# A nanobody against serine O-acetyltransferase

The target is serine O-acetyltransferase from Bacillota, possibly a single domain: MVIGDYVNIGNNCKLYHGVTLGQNRGKFPKLGNNIIIYSGAKVIGDVNIGDNSVIGANSVVTNDMPSDSIIVGSPAKVVGKRTNIDEFY

The starting nanobody has 122 residues: QVQLVESGGGSVQAGGSLRLSCAASGSIFSDNDMGWYRQAPGKQRELVAAIAFNGRTKYADFVKGRFTISRDNAKNTVYLQMNSLKPEDTAVYYCKAHVLFVGDTYSSEDYWGQGTQVTVSS

The predicted pose of the binder on its target:
């Protein structure tokens, strides 16, 4: 796992092995709360990842990603919506 | 294939305790959000308690501190400790898992167990 010096990570996140949170041209990722990032995924540059989103294994994220989303691919795309326990009823 | 198997139900007198278990397979359990629901005859299924992958919990208002949800990721099992049971707690209790991936395939689906009967007598 490689995390750049100025990366901001919210609460209750889970990052699997081989994840990279890296800078590009002096700009760094910002991660919201309750995020899961699966093995080998890379989140690079000035990107904001919304709360409760999940980034699939080996995905490459170089753009902002919304909250409550399932994000996969290289290049990464939103492929679905994530529910969390606040929506359980 | 994702499977959830509940156990621990039964009959008990009011004021008693029961511990429900839900053993899960076929997914990465530690990443699943889990829930316990119940359904009494003639009523809609309702949330009892939920526990997120990171341990955060949510309880229905009627629980009022009497039940505790917990998880053991090493055993792929979620529990519901039910104390101070009342006759109105009589219902079939269901385990639910919200599963993100099955293997490498995106799923993002709810899976349900078969249910376990809880009966609380006066």
């Amino acid at each position: 796992m490689v995390i750049g010096d100025y990366v901001n990570i919210g609460n209750n996140c889970k990052l699997y092995h081989g994840v990279t949170l890296g800078q590009n041209r002096g700009k760094f990722p910002k991660l919201g709360n309750n995020i899961i990032i699966y093995s080998g995924a890379k989140v690079i540059g000035d990107v904001n990842i919304g709360d409760n989103s999940v980034i699939g294994a080996n995905s490459v994220v170089t753009n902002d990603m919304p909250s409550d989303s399932i994000i996969v691919g290289s290049p990464a795309k939103v492929v679905g919506k994530r529910t969390n326990i606040d929506e359980f009823y | 294939q994702v499977q959830l198997v509940e156990s621990g139900g039964g009959s008990v007198q009011a004021g008693g305790s029961l511990r429900l278990s839900c053993a899960a397979s076929g997914s990465i359990f530690s990443d699943n959000d889990m829930g316990w629901y119940r359904q009494a005859p003639g009523k809609q299924r309702e949330l009892v308690a939920a526990i997120a992958f990171n341990g955060r919990t949510k309880y229905a208002d009627f629980v009022k501190g009497r039940f505790t949800i917990s998880r053991d990721n090493a055993k792929n099992t979620v529990y519901l400790q039910m104390n101070s049971l009342k006759p109105e707690d009589t219902a079939v209790y269901y385990c639910k898992a919200h599963v993100l991936f099955v293997g490498d395939t995106y799923s993002s689906e709810d899976y349900w167990g078969q249910g376990t009967q809880v009966t609380v007598s006066s």

The site runs from the target's Lys14, Ile36 and Tyr38, across a hydrophobic patch at Val54, Ile70 and Val72, to a tail spanning Arg82 to Tyr89. Numbering is sequential along each chain, and all replacements are in the nanobody. Every structure and binding verdict here comes from computation, not experiment.

## CDR1 and its neighbors

The first design is D31L+N54R+Y106W. Asp31 forms a salt bridge with target Lys14 and hydrogen bonds with Tyr16 and Tyr38. Asn54 hydrogen-bonds to target Asn34, and Tyr106 rests on target Ile70. The predicted effect on binding, judged against the start, is a large reduction. No reliable pose emerges. Losing the aspartate's polar bonds may contribute, but the three replacements cannot be separated.

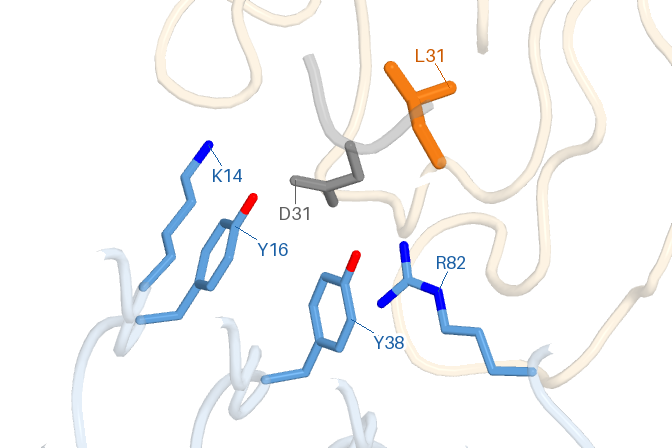
D31L, with the old side chain in gray, the new one in orange, and target Lys14, Tyr16, Tyr38 and Arg82 in blue. Only one of the repeated predictions is pictured each time, with dashes for its possible hydrogen bonds; the text counts only contacts that most of the models share.

Let's talk about S30W+D31S+R56G. Ser30 and Asp31 both engage target Lys14, while Arg56 pairs with target Asp86 and leans on Ile85. This combination hurts predicted binding badly. Its placement is uncertain, plausibly because two salt bridges go at once.

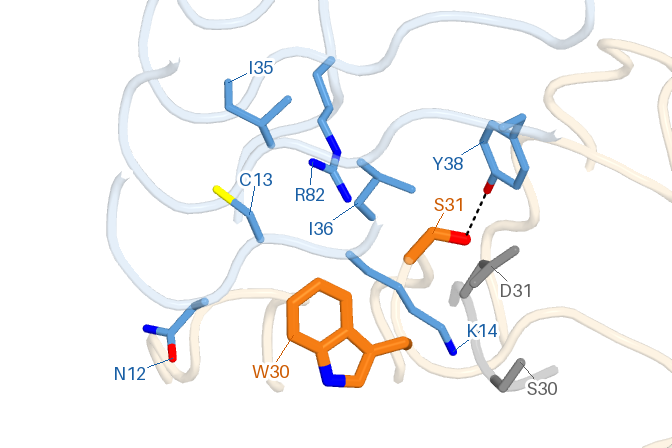
D31S and S30W with target Lys14, Ile36, Tyr38 and Arg82.

## CDR2 and the target's tail

A52S adds a hydroxyl to an alanine that touches target Ile85. Honestly, this mutant looks like a wash in the model. Serine keeps the contact, probably because it is nearly as small, although nanobody His98 loses its hydrogen bond to target Thr83.

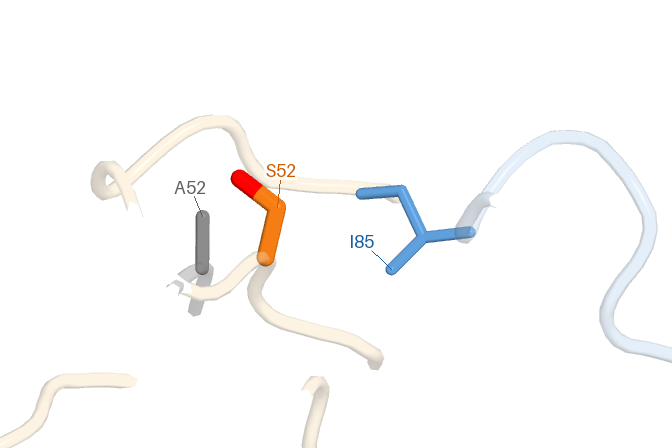
A52S beside target Ile85.

A50P+F53P+H98V replaces Ala50, against target Ile85 and Phe88; Phe53, against target Ile36 and Arg82; and His98, bonded to target Thr83. In this variant, the predicted interaction is preserved. Pro53 only grazes Arg82 and Val98 has no stable partner, but Pro50 extends to target Tyr89 and nanobody Asp33 gains a salt bridge with Arg82. Gains and losses may cancel, and the starting design stays.

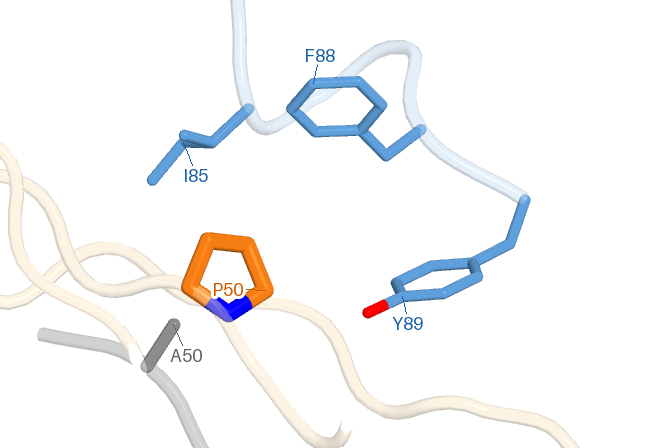
A50P with target Ile85, Phe88 and Tyr89.

## CDR3 and the hydrophobic patch

F101Y changes a ring lying against target Tyr38, Val54, Gly56 and Val72. The computed effect on binding is an improvement, making this the best design so far. Surprisingly, Tyr101 holds no lasting contact. Nanobody Asp33 gains a hydrogen bond to target Thr83, and Phe53 moves from target Ile36 to Asn52 and Thr83. The benefit may come from this rearrangement, since the tyrosine's own contacts do not explain it.

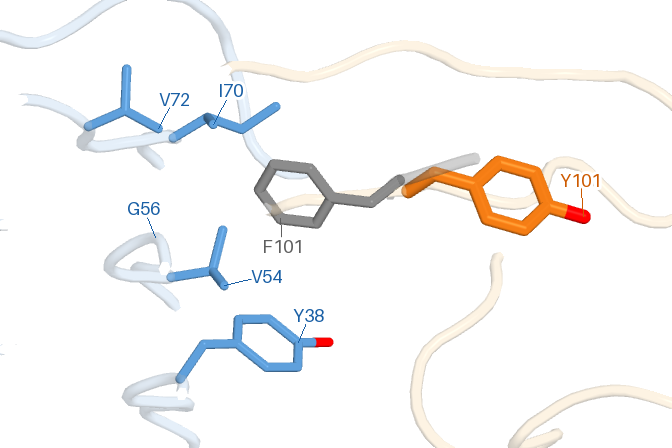
F101Y with target Tyr38, Val54, Gly56, Ile70 and Val72.

Next comes F53L+G103L+D104Y. Phe53 now lies against target Asn52, Arg82 and Thr83. Gly103 makes a backbone hydrogen bond with target Ala57, and Asp104 brushes Ala57 and Val72. The set leaves predicted binding about the same and is not kept. Leu103 retains the backbone bond and Tyr104 meets target Ala57 and Asn58, perhaps offsetting Leu53, which scarcely reaches Arg82. Nanobody Asp31 switches its salt bridge from target Lys14 to Arg82.

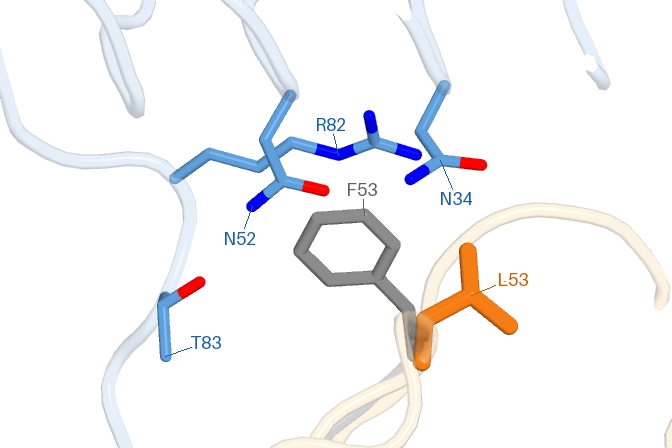
F53L with target Asn52, Arg82 and Thr83.

## Around the target's Thr83 and Ala57

D33P replaces an aspartate that hydrogen-bonds to target Thr83 and touches Ile85 and Phe88. In the model, this mutant looks like a step backward. Proline keeps only Phe88, and nanobody Arg56 loses target Ile85 and Asp86, although Lys58 picks up the salt bridge. Proline's side chain cannot hydrogen-bond, which likely loosens the hold on the tail.

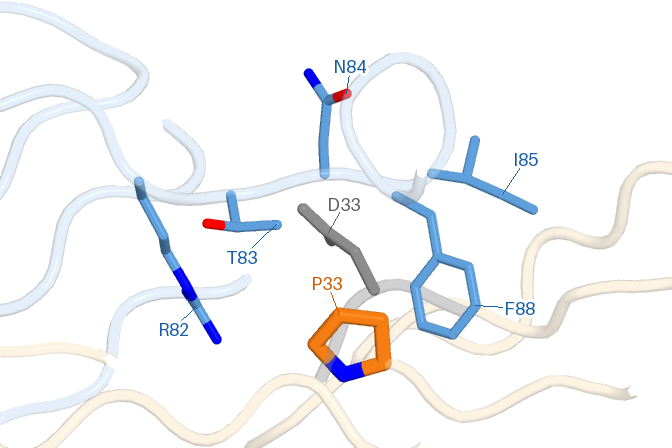
D33P with target Thr83, Ile85 and Phe88.

A52S returns, now alongside Tyr101, with Ala52 still touching target Ile85. The modelled interaction is preserved. Serine again keeps that contact, and nanobody Asn54 gains a hydrogen bond to target Asn52, without evident benefit. The replacement is set aside.

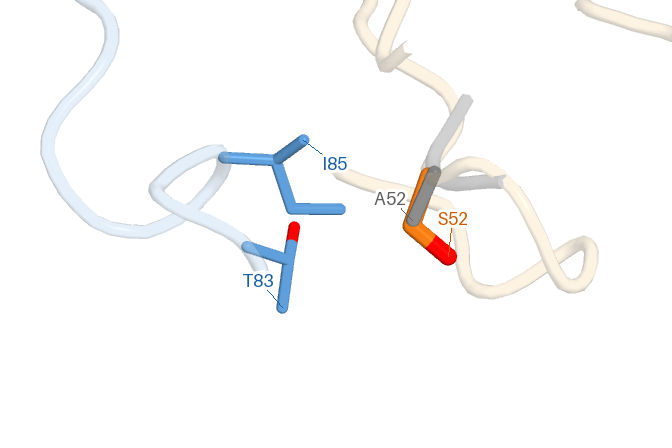
A52S with target Thr83 and Ile85.

D104P replaces the aspartate that skims target Ala57 and Val72. Its predicted effect, judged against the best design so far, is neutral, so it is not carried forward. Proline skims the same residues plus Gly73, suggesting that this position contributes little directly.

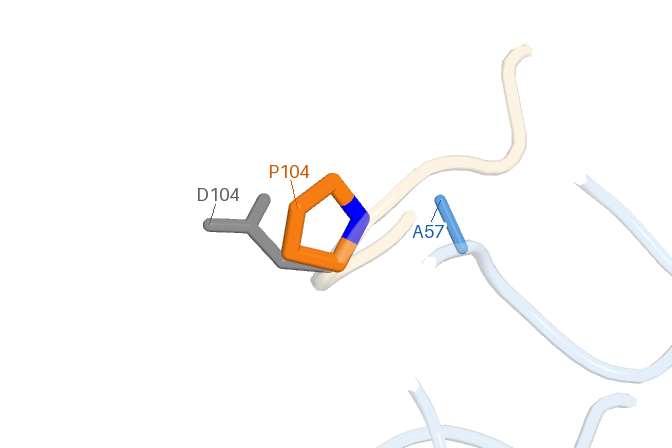
D104P near target Ala57.

## Both sides of CDR3, and the edge at Lys14

Consider H98W+L100F+T105S. His98 now contacts target Phe88, Leu100 contacts target Ile70 and Arg82, and Thr105 just reaches target Val72. The combination helps predicted binding and becomes the best design so far. Trp98 stays on Phe88, Phe100 lies against target Val54 and Arg82, and Ser105 has no consistent partner. Larger rings may cover these surfaces better, though no single replacement can take the credit.

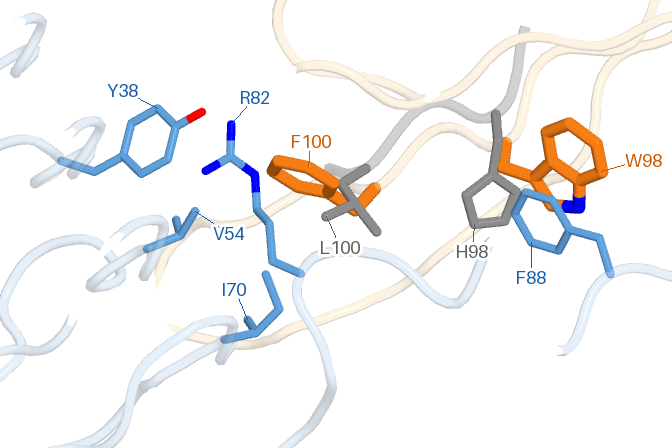
L100F and H98W with target Val54, Ile70, Arg82 and Phe88.

D31I replaces the aspartate that pairs with target Lys14 and touches Ile36. This mutant looks like a step backward in the prediction. Isoleucine finds no stable contact. Made alone, this replacement suggests that position 31 needs its negative charge more than added hydrophobic surface.

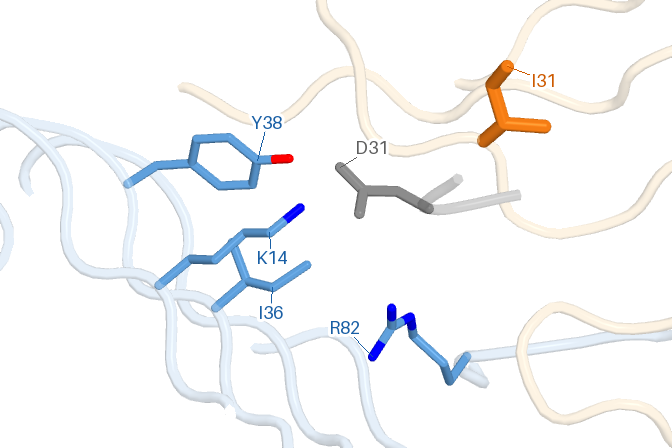
D31I with target Lys14, Ile36, Tyr38 and Arg82.

A52S+D104P+S108T changes Ala52, beside target Ile85, and two residues that currently have no steady partner. In this variant, the predicted interaction is strengthened, and all three are carried forward. Ser52 touches target Thr83 as well as Ile85, Pro104 grazes target Ala57 and Val72, and Thr108 stays out of contact. Proline may stiffen the loop, but A52S and D104P were each neutral on earlier backgrounds, so the source of the gain is unresolved.

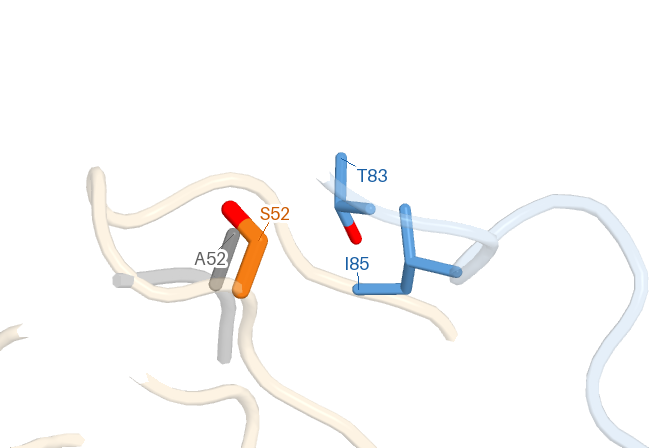
A52S between target Thr83 and Ile85.

## The aromatic side chains of CDR3

Y106S removes a ring resting on target Ile70 and Val79. The computed effect on binding is a reduction. Serine reaches only Ile70 and the pose shifts, costing nanobody Asp33 its contacts with target Thr83 and Phe88. The ring probably helps position the nanobody by spanning both hydrophobic residues.

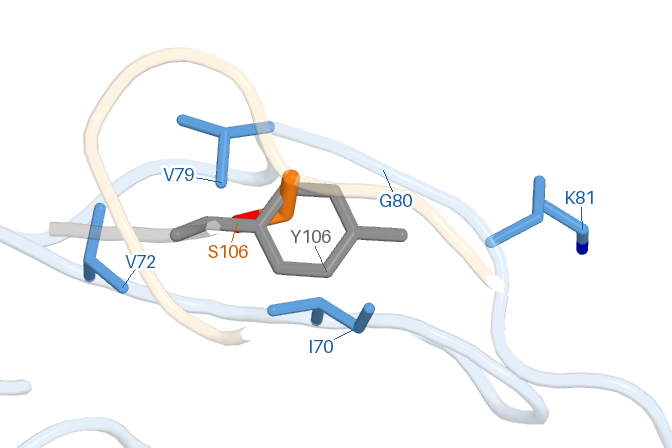
Y106S with target Ile70, Val72 and Val79.

Then there is W98L, where tryptophan meets target Phe88. It hurts predicted binding severely. Leucine still touches Phe88 and adds target Asn84, while nanobody Val102 loses target Gly56. The contacts hardly explain so large a drop. Any need for the ring seems to depend on context, since valine was tolerated here in an earlier combination.

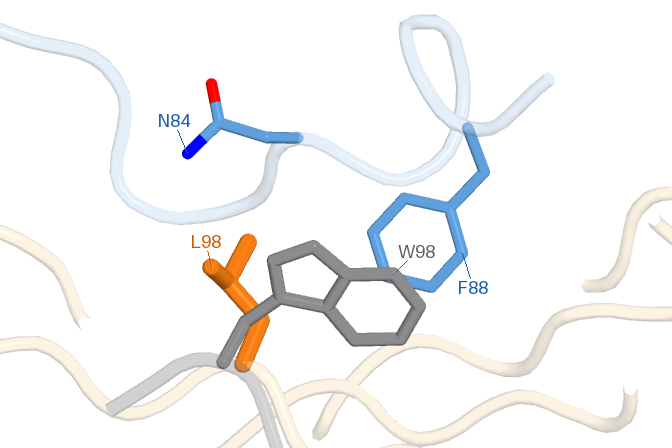
W98L with target Asn84 and Phe88.

## The polar rim of the interface

D33N+A50M+F53Y alters three residues facing the tail. Asp33 engages target Thr83 and Phe88, Ala50 sits against target Ile85 and Phe88, and Phe53 covers target Asn52, Arg82 and Thr83. In the model, this mutant looks like a long step backward, with no dependable pose. Methionine may crowd the tail, or the lost charge may matter.

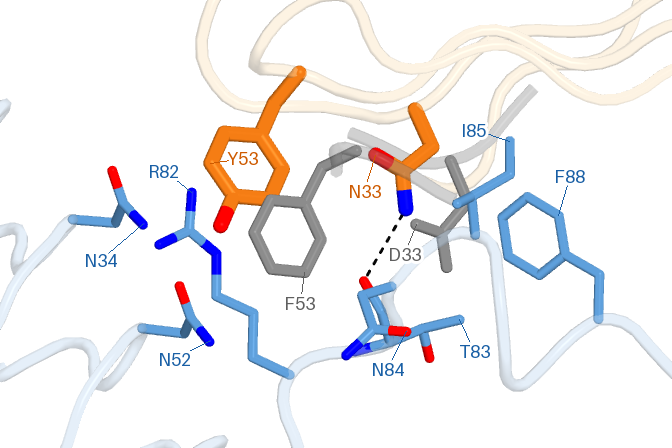
D33N and F53Y with target Asn52, Arg82, Thr83, Ile85 and Phe88.

N54R replaces an asparagine that now only brushes target Asn52. In this variant, the predicted interaction is greatly weakened. Arginine reaches target Asn12 and Lys14 and hydrogen-bonds to the backbone of Cys13. Meanwhile nanobody Asp33 and Phe53 both lose target Thr83. The new contacts seem to draw the nanobody away from a better arrangement, and they put a positive charge near Lys14.

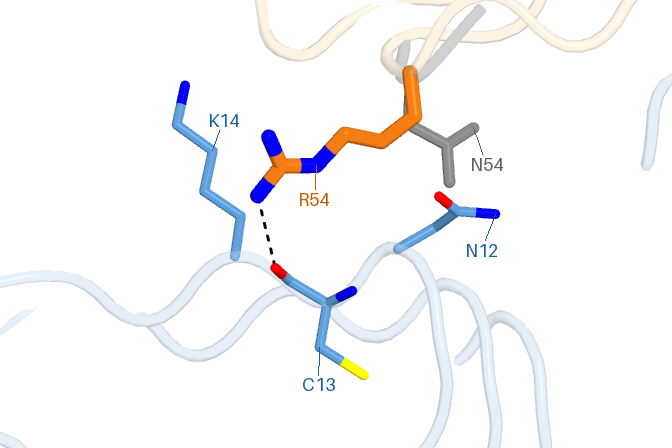
N54R with target Asn12, Cys13 and Lys14, the old nanobody overlaid on the new pose.

D33Q+K58I+Y106E replaces Asp33, at target Thr83 and Phe88; Lys58, which touches target Ile85 and bonds to the backbone of Asp86 and Phe88; and Tyr106, on target Ile70 and Val79. The predicted effect is a large reduction, and no trustworthy pose remains. Isoleucine cannot make lysine's hydrogen bonds and glutamate is a poor match for a hydrophobic surface, but the individual costs are unknown.

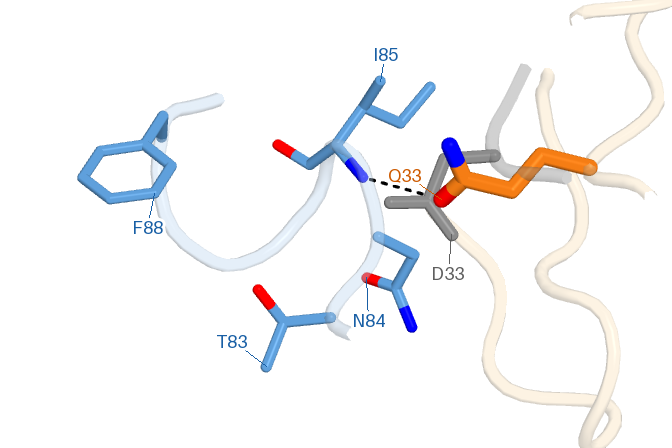
D33Q with target Thr83, Asn84, Ile85 and Phe88.

## What this target wants from a binder

The best design overall carries A52S+H98W+L100F+F101Y+D104P+T105S+S108T: QVQLVESGGGSVQAGGSLRLSCAASGSIFSDNDMGWYRQAPGKQRELVAAISFNGRTKYADFVKGRFTISRDNAKNTVYLQMNSLKPEDTAVYYCKAWVFYVGPSYSTEDYWGQGTQVTVSS

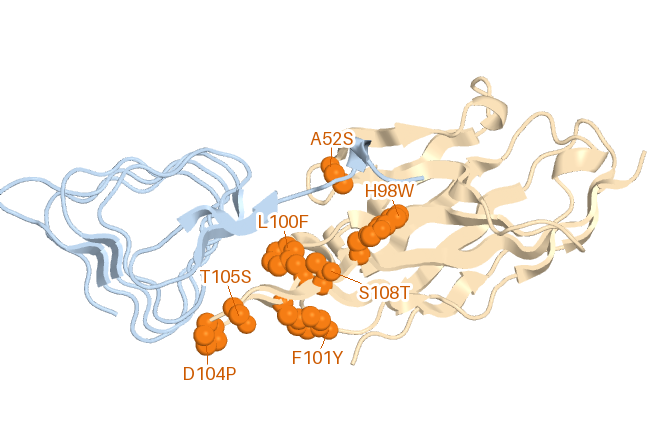
The final complex, with the target in pale blue, the nanobody in pale orange, and side chains that differ from the start as orange spheres.

Its predicted binding is far better than the start's, with moderate confidence in the interface.

The predictions favor surrounding the target's Ile85, Phe88 and Tyr89 with nanobody Tyr37, Leu47 and Trp98, plus compact residues at 50 and 52. On the target's hydrophobic face, they favor nonpolar cover from Phe100 and Val102 around Val54, and from Tyr106 across Ile70 and Val79. Tyrosine is preferred to phenylalanine at 101, apparently indirectly.

Among polar contacts, the predictions favor Asp31 facing target Lys14 and Asp33 bonded to target Thr83. The best design also keeps Arg56 paired with target Asp86, Lys58 bonded to the tail's backbone, and Gly103 bonded to target Ala57, though none is tested alone.

The predictions argue against removing either CDR1 aspartate, putting arginine at 54, or shrinking Trp98 or Tyr106 in this background. Extra contacts are worth little if they appear to displace the ones that seat the nanobody on the tail.